The target is a phage tail assembly chaperone from Roseovarius.

Target sequence: MTSFRFNPRPTTWVTVRLNVPAEDGPQVQTFRAKFLILPQEERNRLGTLDGKAGLEQVWLDWQEIADVDGKPIPYSDALRAELLEFDYVLLGVADAYARAMMGIEAKN

Starting nanobody, numbered sequentially along the chain: QVQLQESGGGLVQAGGSLRLSCAVSGIKEIPEFLYWYRQAPGKQRELVAIIPTKDFTVYADSAKGRFTISRDNTKNTVYLQMDNLKPEDTAVYYCNALANRTEYWGQGTQVTVSS

Predicted complex (target, then binder):
């Protein structure tokens, strides 16, 4: 058994689902994202930022993003910013973040 | 319990506008995360817009610039204003909310855009 260890900046890994545009219509693709878990008041403050800026405060890392040849692409702040310029990425990451925050509230 | 009820759908000519409403009942506060989805015949349900909190809104590429999601907390209602409608916008539109560890869905409202 482990005593409760309070981490004021907890994180969680979740699956992000993207509807990736393709010639034959949208295709679902996934990756793993690491999100900062925030209390309600801090989430309200993020809501005063635009969507990209808000997500950049909470999307900290990823796994399972690969280039066209299947080679893993490591996390970087610069590539995160580039990815969030695509609306289908912004939408999928925002959705994954929302679900992650609701899951944290429900764990009790 | 918690219920979502969409309204405002109908038949409209291409280029026209519709305003959809989603009334939320069975809870005292509007859920933090609210969504609009749509599903065209024979296609998978697709996410159209998210409003996670006050001013933070995110739209699918097909909706950006034409659709606007908003909320009125005094009426516990979420809106989707749809402008410059196209035949490919024809679908059943659903509102969806995340609250109390679960998802809640409305029954949907039909939007039909004729060419």
């Amino acid at each position: 058994m482990t005593s409760f260890r309070f981490n004021p900046r907890p994180t969680t890994w979740v699956t992000v689902r993207l509807n990736v545009p393709a010639e034959d219509g949208p295709q679902v693709q996934t990756f793993r994202a690491k999100f900062l878990i925030l209390p309600q008041e801090e989430r309200n403050r993020l809501g005063t930022l635009d969507g990209k800026a808000g997500l950049e405060q909470v999307w900290l890392d990823w796994q399972e993003i690969a280039d066209v040849d299947g080679k893993p692409i490591p996390y970087s702040d610069a590539l995160r910013a580039e990815l969030l310029e695509f609306d289908y990425v912004l939408l999928g990451v925002a959705d994954a973040y929302a679900r992650a925050m609701m899951g944290i509230e429900a764990k009790n | 319990q918690v219920q979502l009820q969409e309204s405002g759908g109908g038949l409209v000519q291409a280029g026209g506008s519709l305003r959809l409403s989603c009334a939320v009942s069975g809870i005292k506060e509007i859920p933090e995360f609210l969504y609009w989805y749509r599903q065209a015949p024979g296609k998978q349900r697709e996410l159209v817009a998210i409003i996670p909190t006050k001013d933070f809104t995110v739209y699918a590429d097909s909706a950006k610039g034409r659709f606007t999601i908003s909320r009125d907390n005094t009426k516990n209602t979420v809106y989707l204003q749809m402008d410059n409608l196209k035949p490919e916008d024809t679908a059943v539109y659903y509102c969806n909310a995340l609250a109390n560890r679960t998802e809640y869905w409305g029954q949907g409202t039909q939007v039909t855009v004729s060419s």

All structures and binding changes here are computed predictions, not measurements.

## Mutant 1: L98D

Nanobody L98, in CDR3, rests against the target's helical residues A98, R99 and M102. Is L98D predicted to harm binding?

Result: Yes, severely. No reliable complex emerges. Even with target R99 nearby, a short, charged aspartate probably cannot replace leucine's greasy contact.

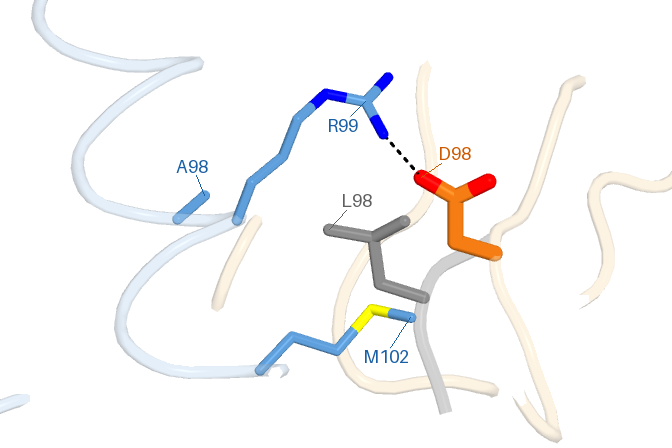
L98D beside target A98, R99 and M102, with the old side chain gray, the new one orange and target residues blue. Throughout, dashed lines are the polar contacts of just the one model drawn; some don't hold up in repeat predictions, and the text doesn't count them.

## Mutant 2: L98W

L98W puts a large aromatic at the same spot. Is it predicted to bind more tightly than the current lead, still the starting design?

Result: No, far less tightly, again without a trustworthy pose. Tryptophan is hydrophobic but probably too bulky, so leucine stays.

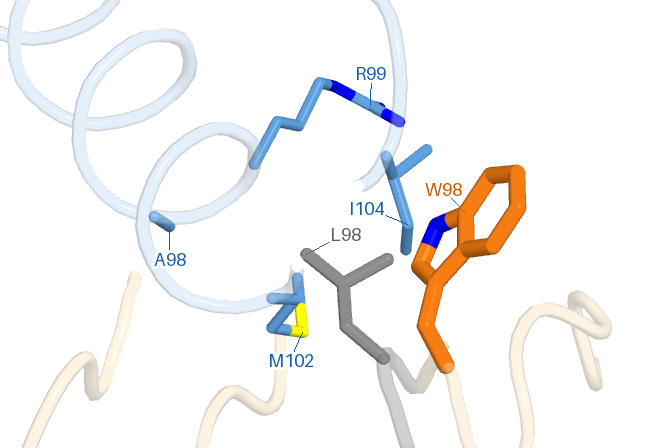
L98W with target A98, R99, M102 and I104.

## Mutant 3: E32W/V58H

In CDR1, E32 hydrogen-bonds to target Q40 and forms a salt bridge with R43. In CDR2, V58 contacts target L90 and L91. What's the predicted verdict on E32W/V58H?

Result: Much weaker binding, with no dependable pose. Removing a charge pair or putting polar histidine against leucines could each be responsible.

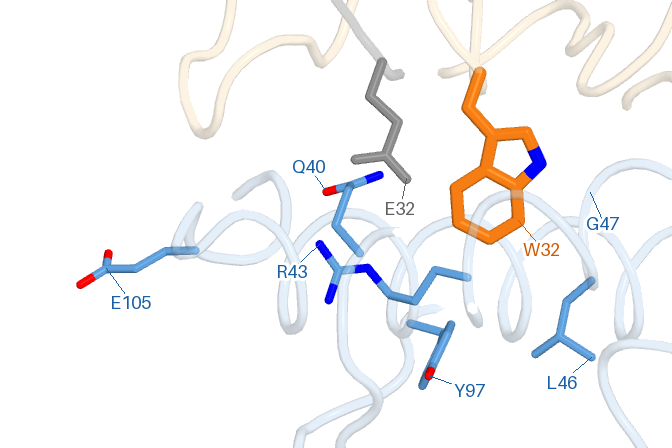
E32W with nearby target residues, including Q40, R43 and Y97.

## Mutant 4: R101N

R101, in CDR3, has no consistent contact with the target. Does predicted binding drop after R101N?

Result: No, it stays about level. Asparagine only grazes target M102 and G103, apparently adding little. The mutation is not kept.

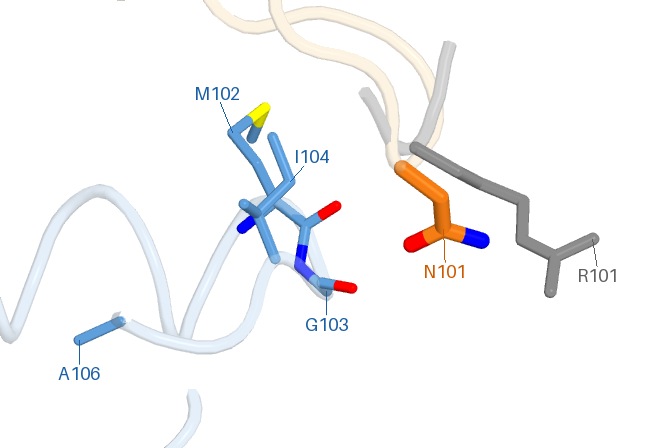
R101N near target M102, G103, I104 and A106.

## Mutant 5: T53G

T53, in CDR2, brushes target R43, N44 and G47. Is T53G expected to hold on as well as the current lead?

Result: Yes, and better, so it becomes the current lead. Glycine makes no lasting contact itself. Losing the side chain may let the loop settle closer to the target helix.

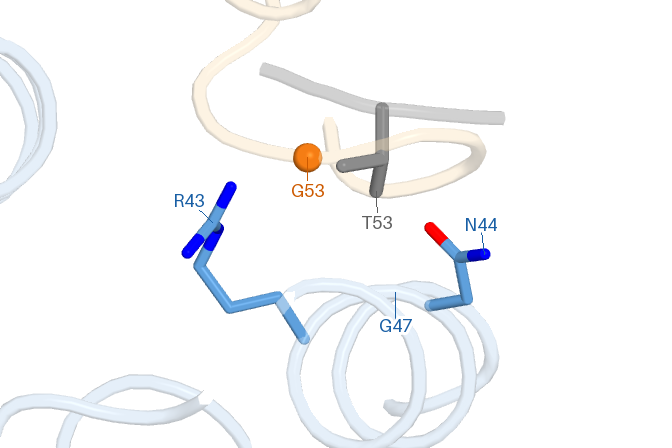
T53G beside target R43, N44 and G47.

## Mutant 6: R101G

In the current lead, nanobody R101 skims target M102, G103 and I104. Is R101G predicted to attach better?

Result: Yes, and it is carried forward. Glycine just grazes target M102, while nanobody V58 gains contact with target A94. Shedding a long, positive side chain may ease the fit, but since asparagine did not help, the explanation is uncertain.

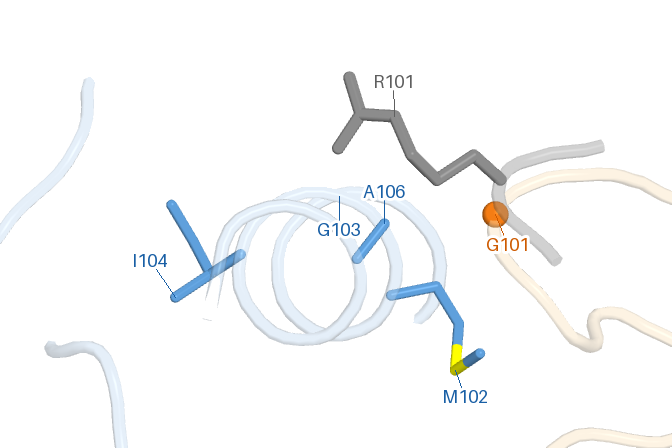
R101G near target M102, G103, I104 and A106.

## Mutant 7: F33Y/F56Y

F33, in CDR1, lies against target Y97, A98, M101 and M102. F56, in CDR2, covers target G47, G51 and L55 and makes a backbone hydrogen bond to G47. Is F33Y/F56Y deleterious to predicted binding?

Result: Yes, strongly. Y33 hydrogen-bonds to target R43 but leaves Y97 and M101. Y56 gains target D50 but loses L55 and the backbone bond. Nanobody E32 and V58 also lose packing against target R43 and A94, respectively. Either new hydroxyl could be disturbing a nonpolar fit.

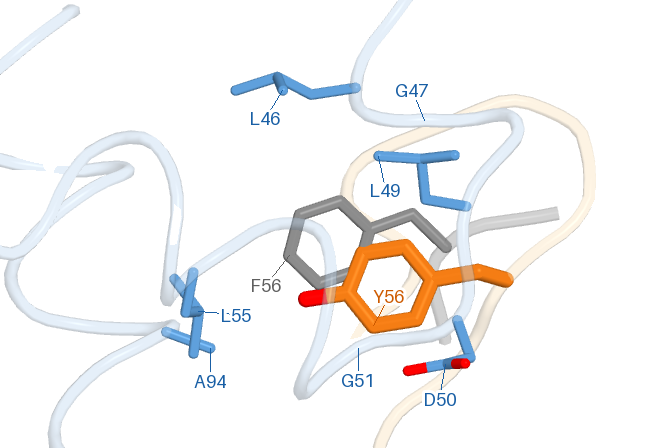
F56Y among target residues including G47, D50, G51 and L55.

## Mutant 8: K54Q/F56Y

K54Q/F56Y pairs the same tyrosine with a change at CDR2's K54, which lightly touches target G47. Is the modelled binding tighter than the current lead's?

Result: No, it is far weaker. Q54 meets target N44. Y56 keeps the backbone bond and contacts target L46, G47, L49, D50 and G51, but again leaves L55. Nanobody E32, F33 and V58 lose target Q40, Y97 and A94, respectively. F56Y is the common suspect in mutants 7 and 8, though it is never tested alone.

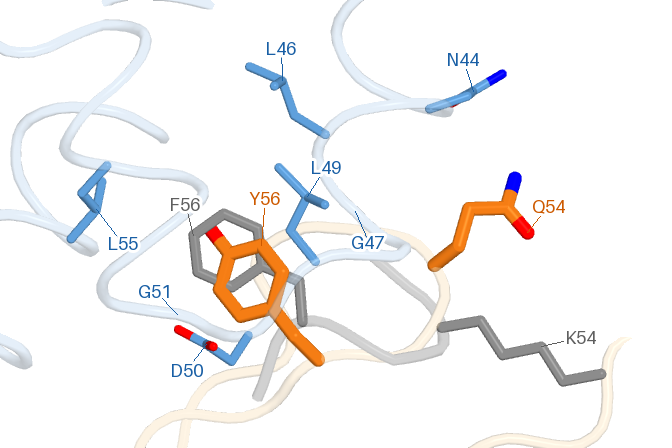
K54Q/F56Y with target residues including N44, G47, D50 and L55.

## Mutant 9: F33Y/P52I

Nanobody F33 sits on the target patch from Y97 to M102, while P52, in CDR2, makes no regular contact. What's the predicted verdict on F33Y/P52I?

Result: Much stronger binding, and both mutations join the current lead. I52 reaches target A98, and Y33 retains A98, M101 and M102, though not Y97. Nanobody E32 loses its hydrogen bond to target Q40. Isoleucine plausibly fills a nonpolar gap, but neither mutation is isolated.

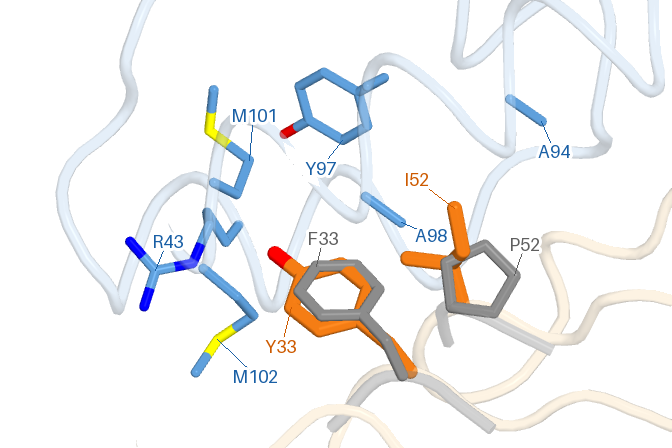
F33Y/P52I with target residues including Y97, A98, M101 and M102.

## Mutant 10: G53L

Nanobody G53 now makes only a faint contact with target G47. Does G53L lower predicted binding?

Result: Yes, it goes down. Leucine presses against target R43 and G47, but nanobody K54 loses its backbone hydrogen bond to G47. As with threonine, a side chain here may hold the loop away, so glycine stays.

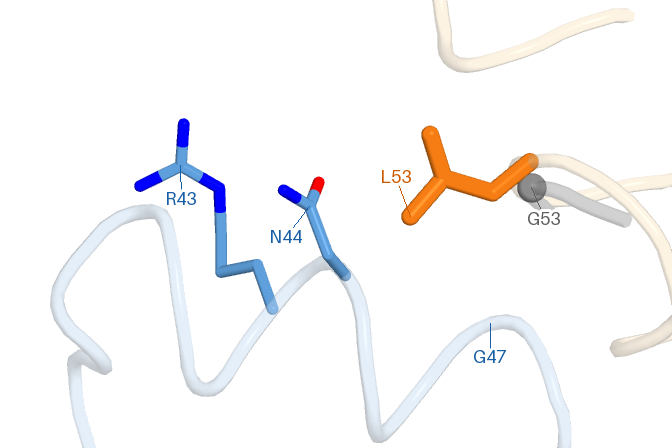
G53L beside target R43, N44 and G47.

## Mutant 11: T57V

T57, in CDR2, just brushes target G51. Is T57V expected to hold on as well as the current lead?

Result: Yes, about as well, and it is not adopted. Valine makes the same glancing contact, suggesting that threonine's hydroxyl contributes little.

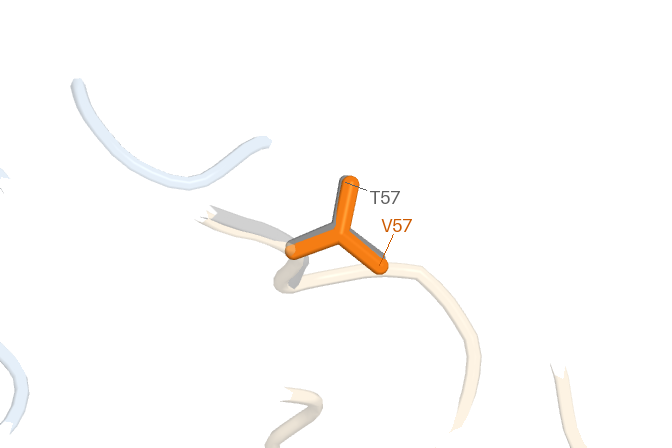
T57V, with no target residue close enough to be drawn.

## Mutant 12: Y33I

Nanobody Y33 covers target A98, M101 and M102. Is Y33I predicted to attach better?

Result: No, about as before, so tyrosine stays. Isoleucine keeps target A98 and M102 but not M101, and framework L47 gains contact with target D95. Nonpolar bulk seems sufficient here, with or without a ring.

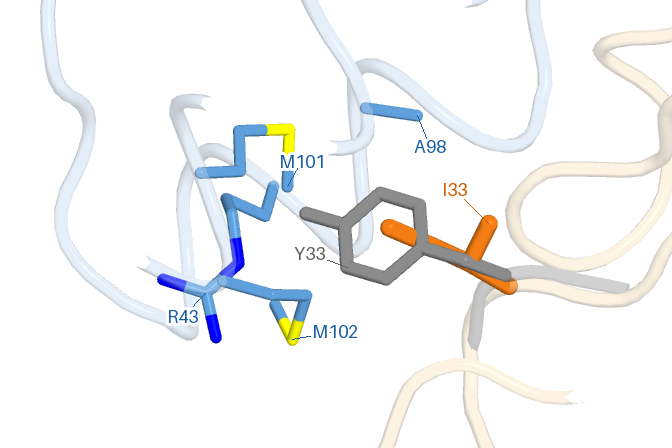
Y33I with target R43, A98, M101 and M102.

## Mutant 13: I50R/Y59E

In CDR2, I50 nestles against target L91, A94 and D95, while Y59 skims D87 and L91. Is I50R/Y59E predicted to harm binding?

Result: Yes, severely, and the complex cannot be placed with confidence. Arginine may fit poorly against target L91 and A94, or glutamate may repel D87. The pair cannot be separated.

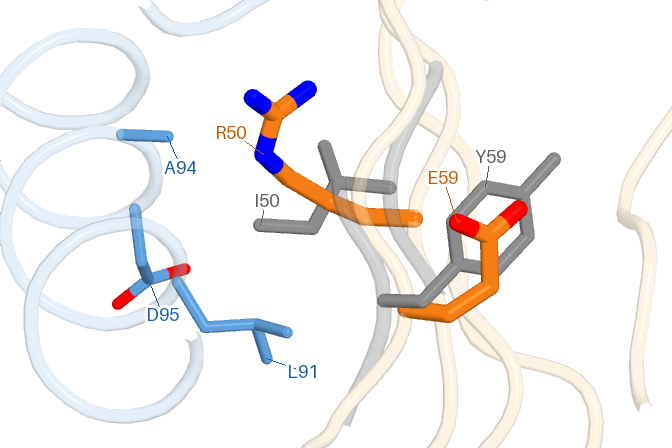
I50R/Y59E with target L91, A94 and D95.

## Mutant 14: Y33K

Y33K replaces the ring covering target A98, M101 and M102 with a lysine. Is it predicted to bind more tightly than the current lead?

Result: No, far less tightly, with no reliable pose. Phenylalanine, tyrosine and isoleucine are all accommodated, so the likely problem is a positive charge on a greasy patch near target R43.

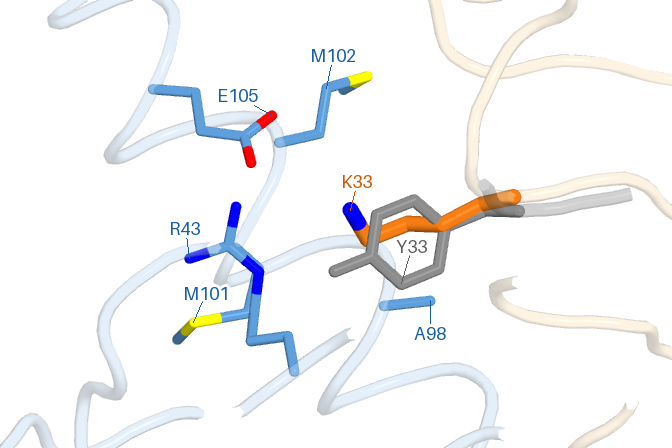
Y33K with target R43, A98, M101, M102 and E105.

## Mutant 15: G101D

Nanobody G101 has only a slight contact with target M102. What's the predicted verdict on G101D?

Result: No real change, and glycine is retained. Aspartate contacts target A106 and forms a salt bridge with K107. A charge pair at the interface's edge may barely repay the cost of displacing water.

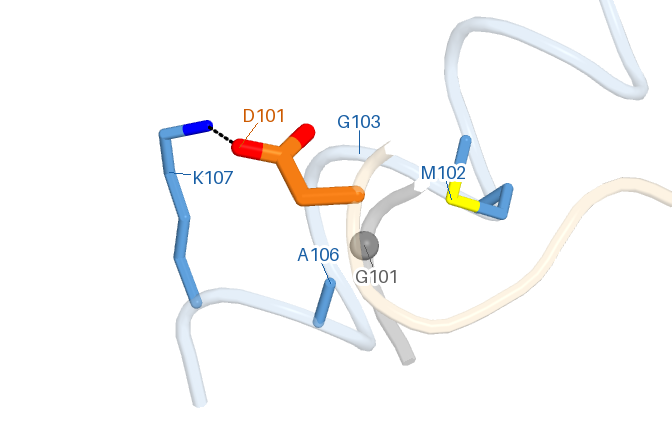
G101D with target M102, G103, A106 and K107.

## Mutant 16: T57S

T57S trims the nanobody threonine that grazes target G51. Does predicted binding fall?

Result: No, it stays level, and the current lead stands. Serine still brushes target G51, and nanobody I52 picks up target Y97. Like valine, serine suggests that position 57 tolerates small side chains.

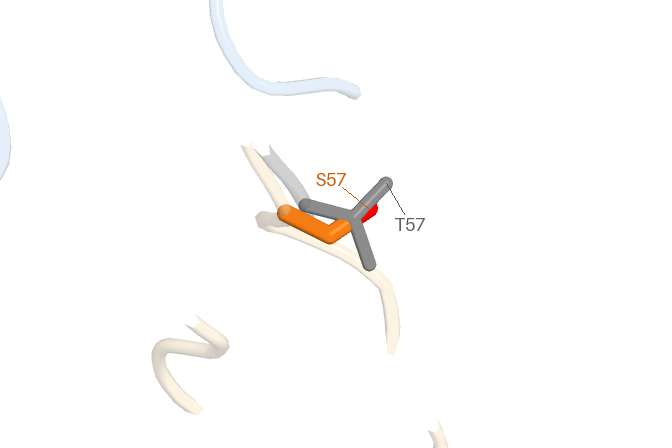
T57S, with no target residue near enough to be shown.

## What the target wants

The best design carries F33Y/P52I/T53G/R101G. It is predicted to bind far better than the start, with a confidently modelled interface.

Final sequence: QVQLQESGGGLVQAGGSLRLSCAVSGIKEIPEYLYWYRQAPGKQRELVAIIIGKDFTVYADSAKGRFTISRDNTKNTVYLQMDNLKPEDTAVYYCNALANGTEYWGQGTQVTVSS

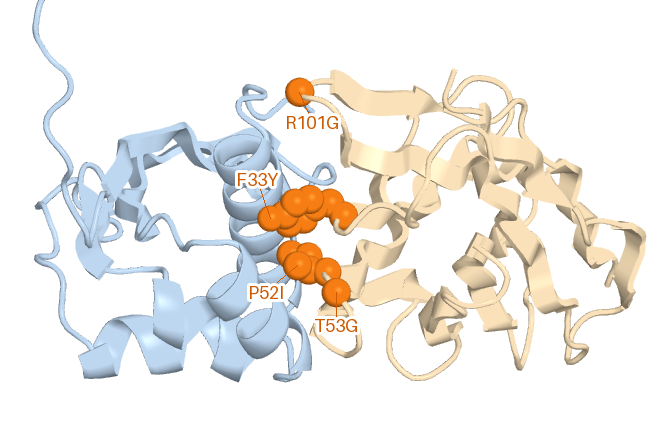
The final complex, with the target pale blue, the nanobody pale orange and side chains that differ from the start as orange spheres.

The predictions favor nonpolar coverage of the target's helical face. Nanobody Y33, I52 and L98 gather around target A98, with Y33 and L98 also reaching M102. Position 33 accepts an aromatic or isoleucine, while 98 prefers leucine to aspartate or tryptophan. Nanobody L47, I50 and V58 cover the patch around target L91.

They also favor a close CDR2 approach, with glycine at 53, phenylalanine at 56 against target G51 and L55, and backbone hydrogen bonds from residues 54 to 56 to target G47.

Polar contacts complete the modelled interface. Nanobody E32, K64 and E103 form salt bridges with target R43, D87 and R99, respectively, while Y35 and Y37 hydrogen-bond to target D95 and R99. None is tested alone.

Nanobody position 57 is forgiving, and glycine or aspartate suits 101. The predictions argue against lysine at 33, bulk at 53 and replacing L98 with a charged or oversized residue. Less certainly, they disfavor tyrosine at 56 and the pairs E32W/V58H and I50R/Y59E.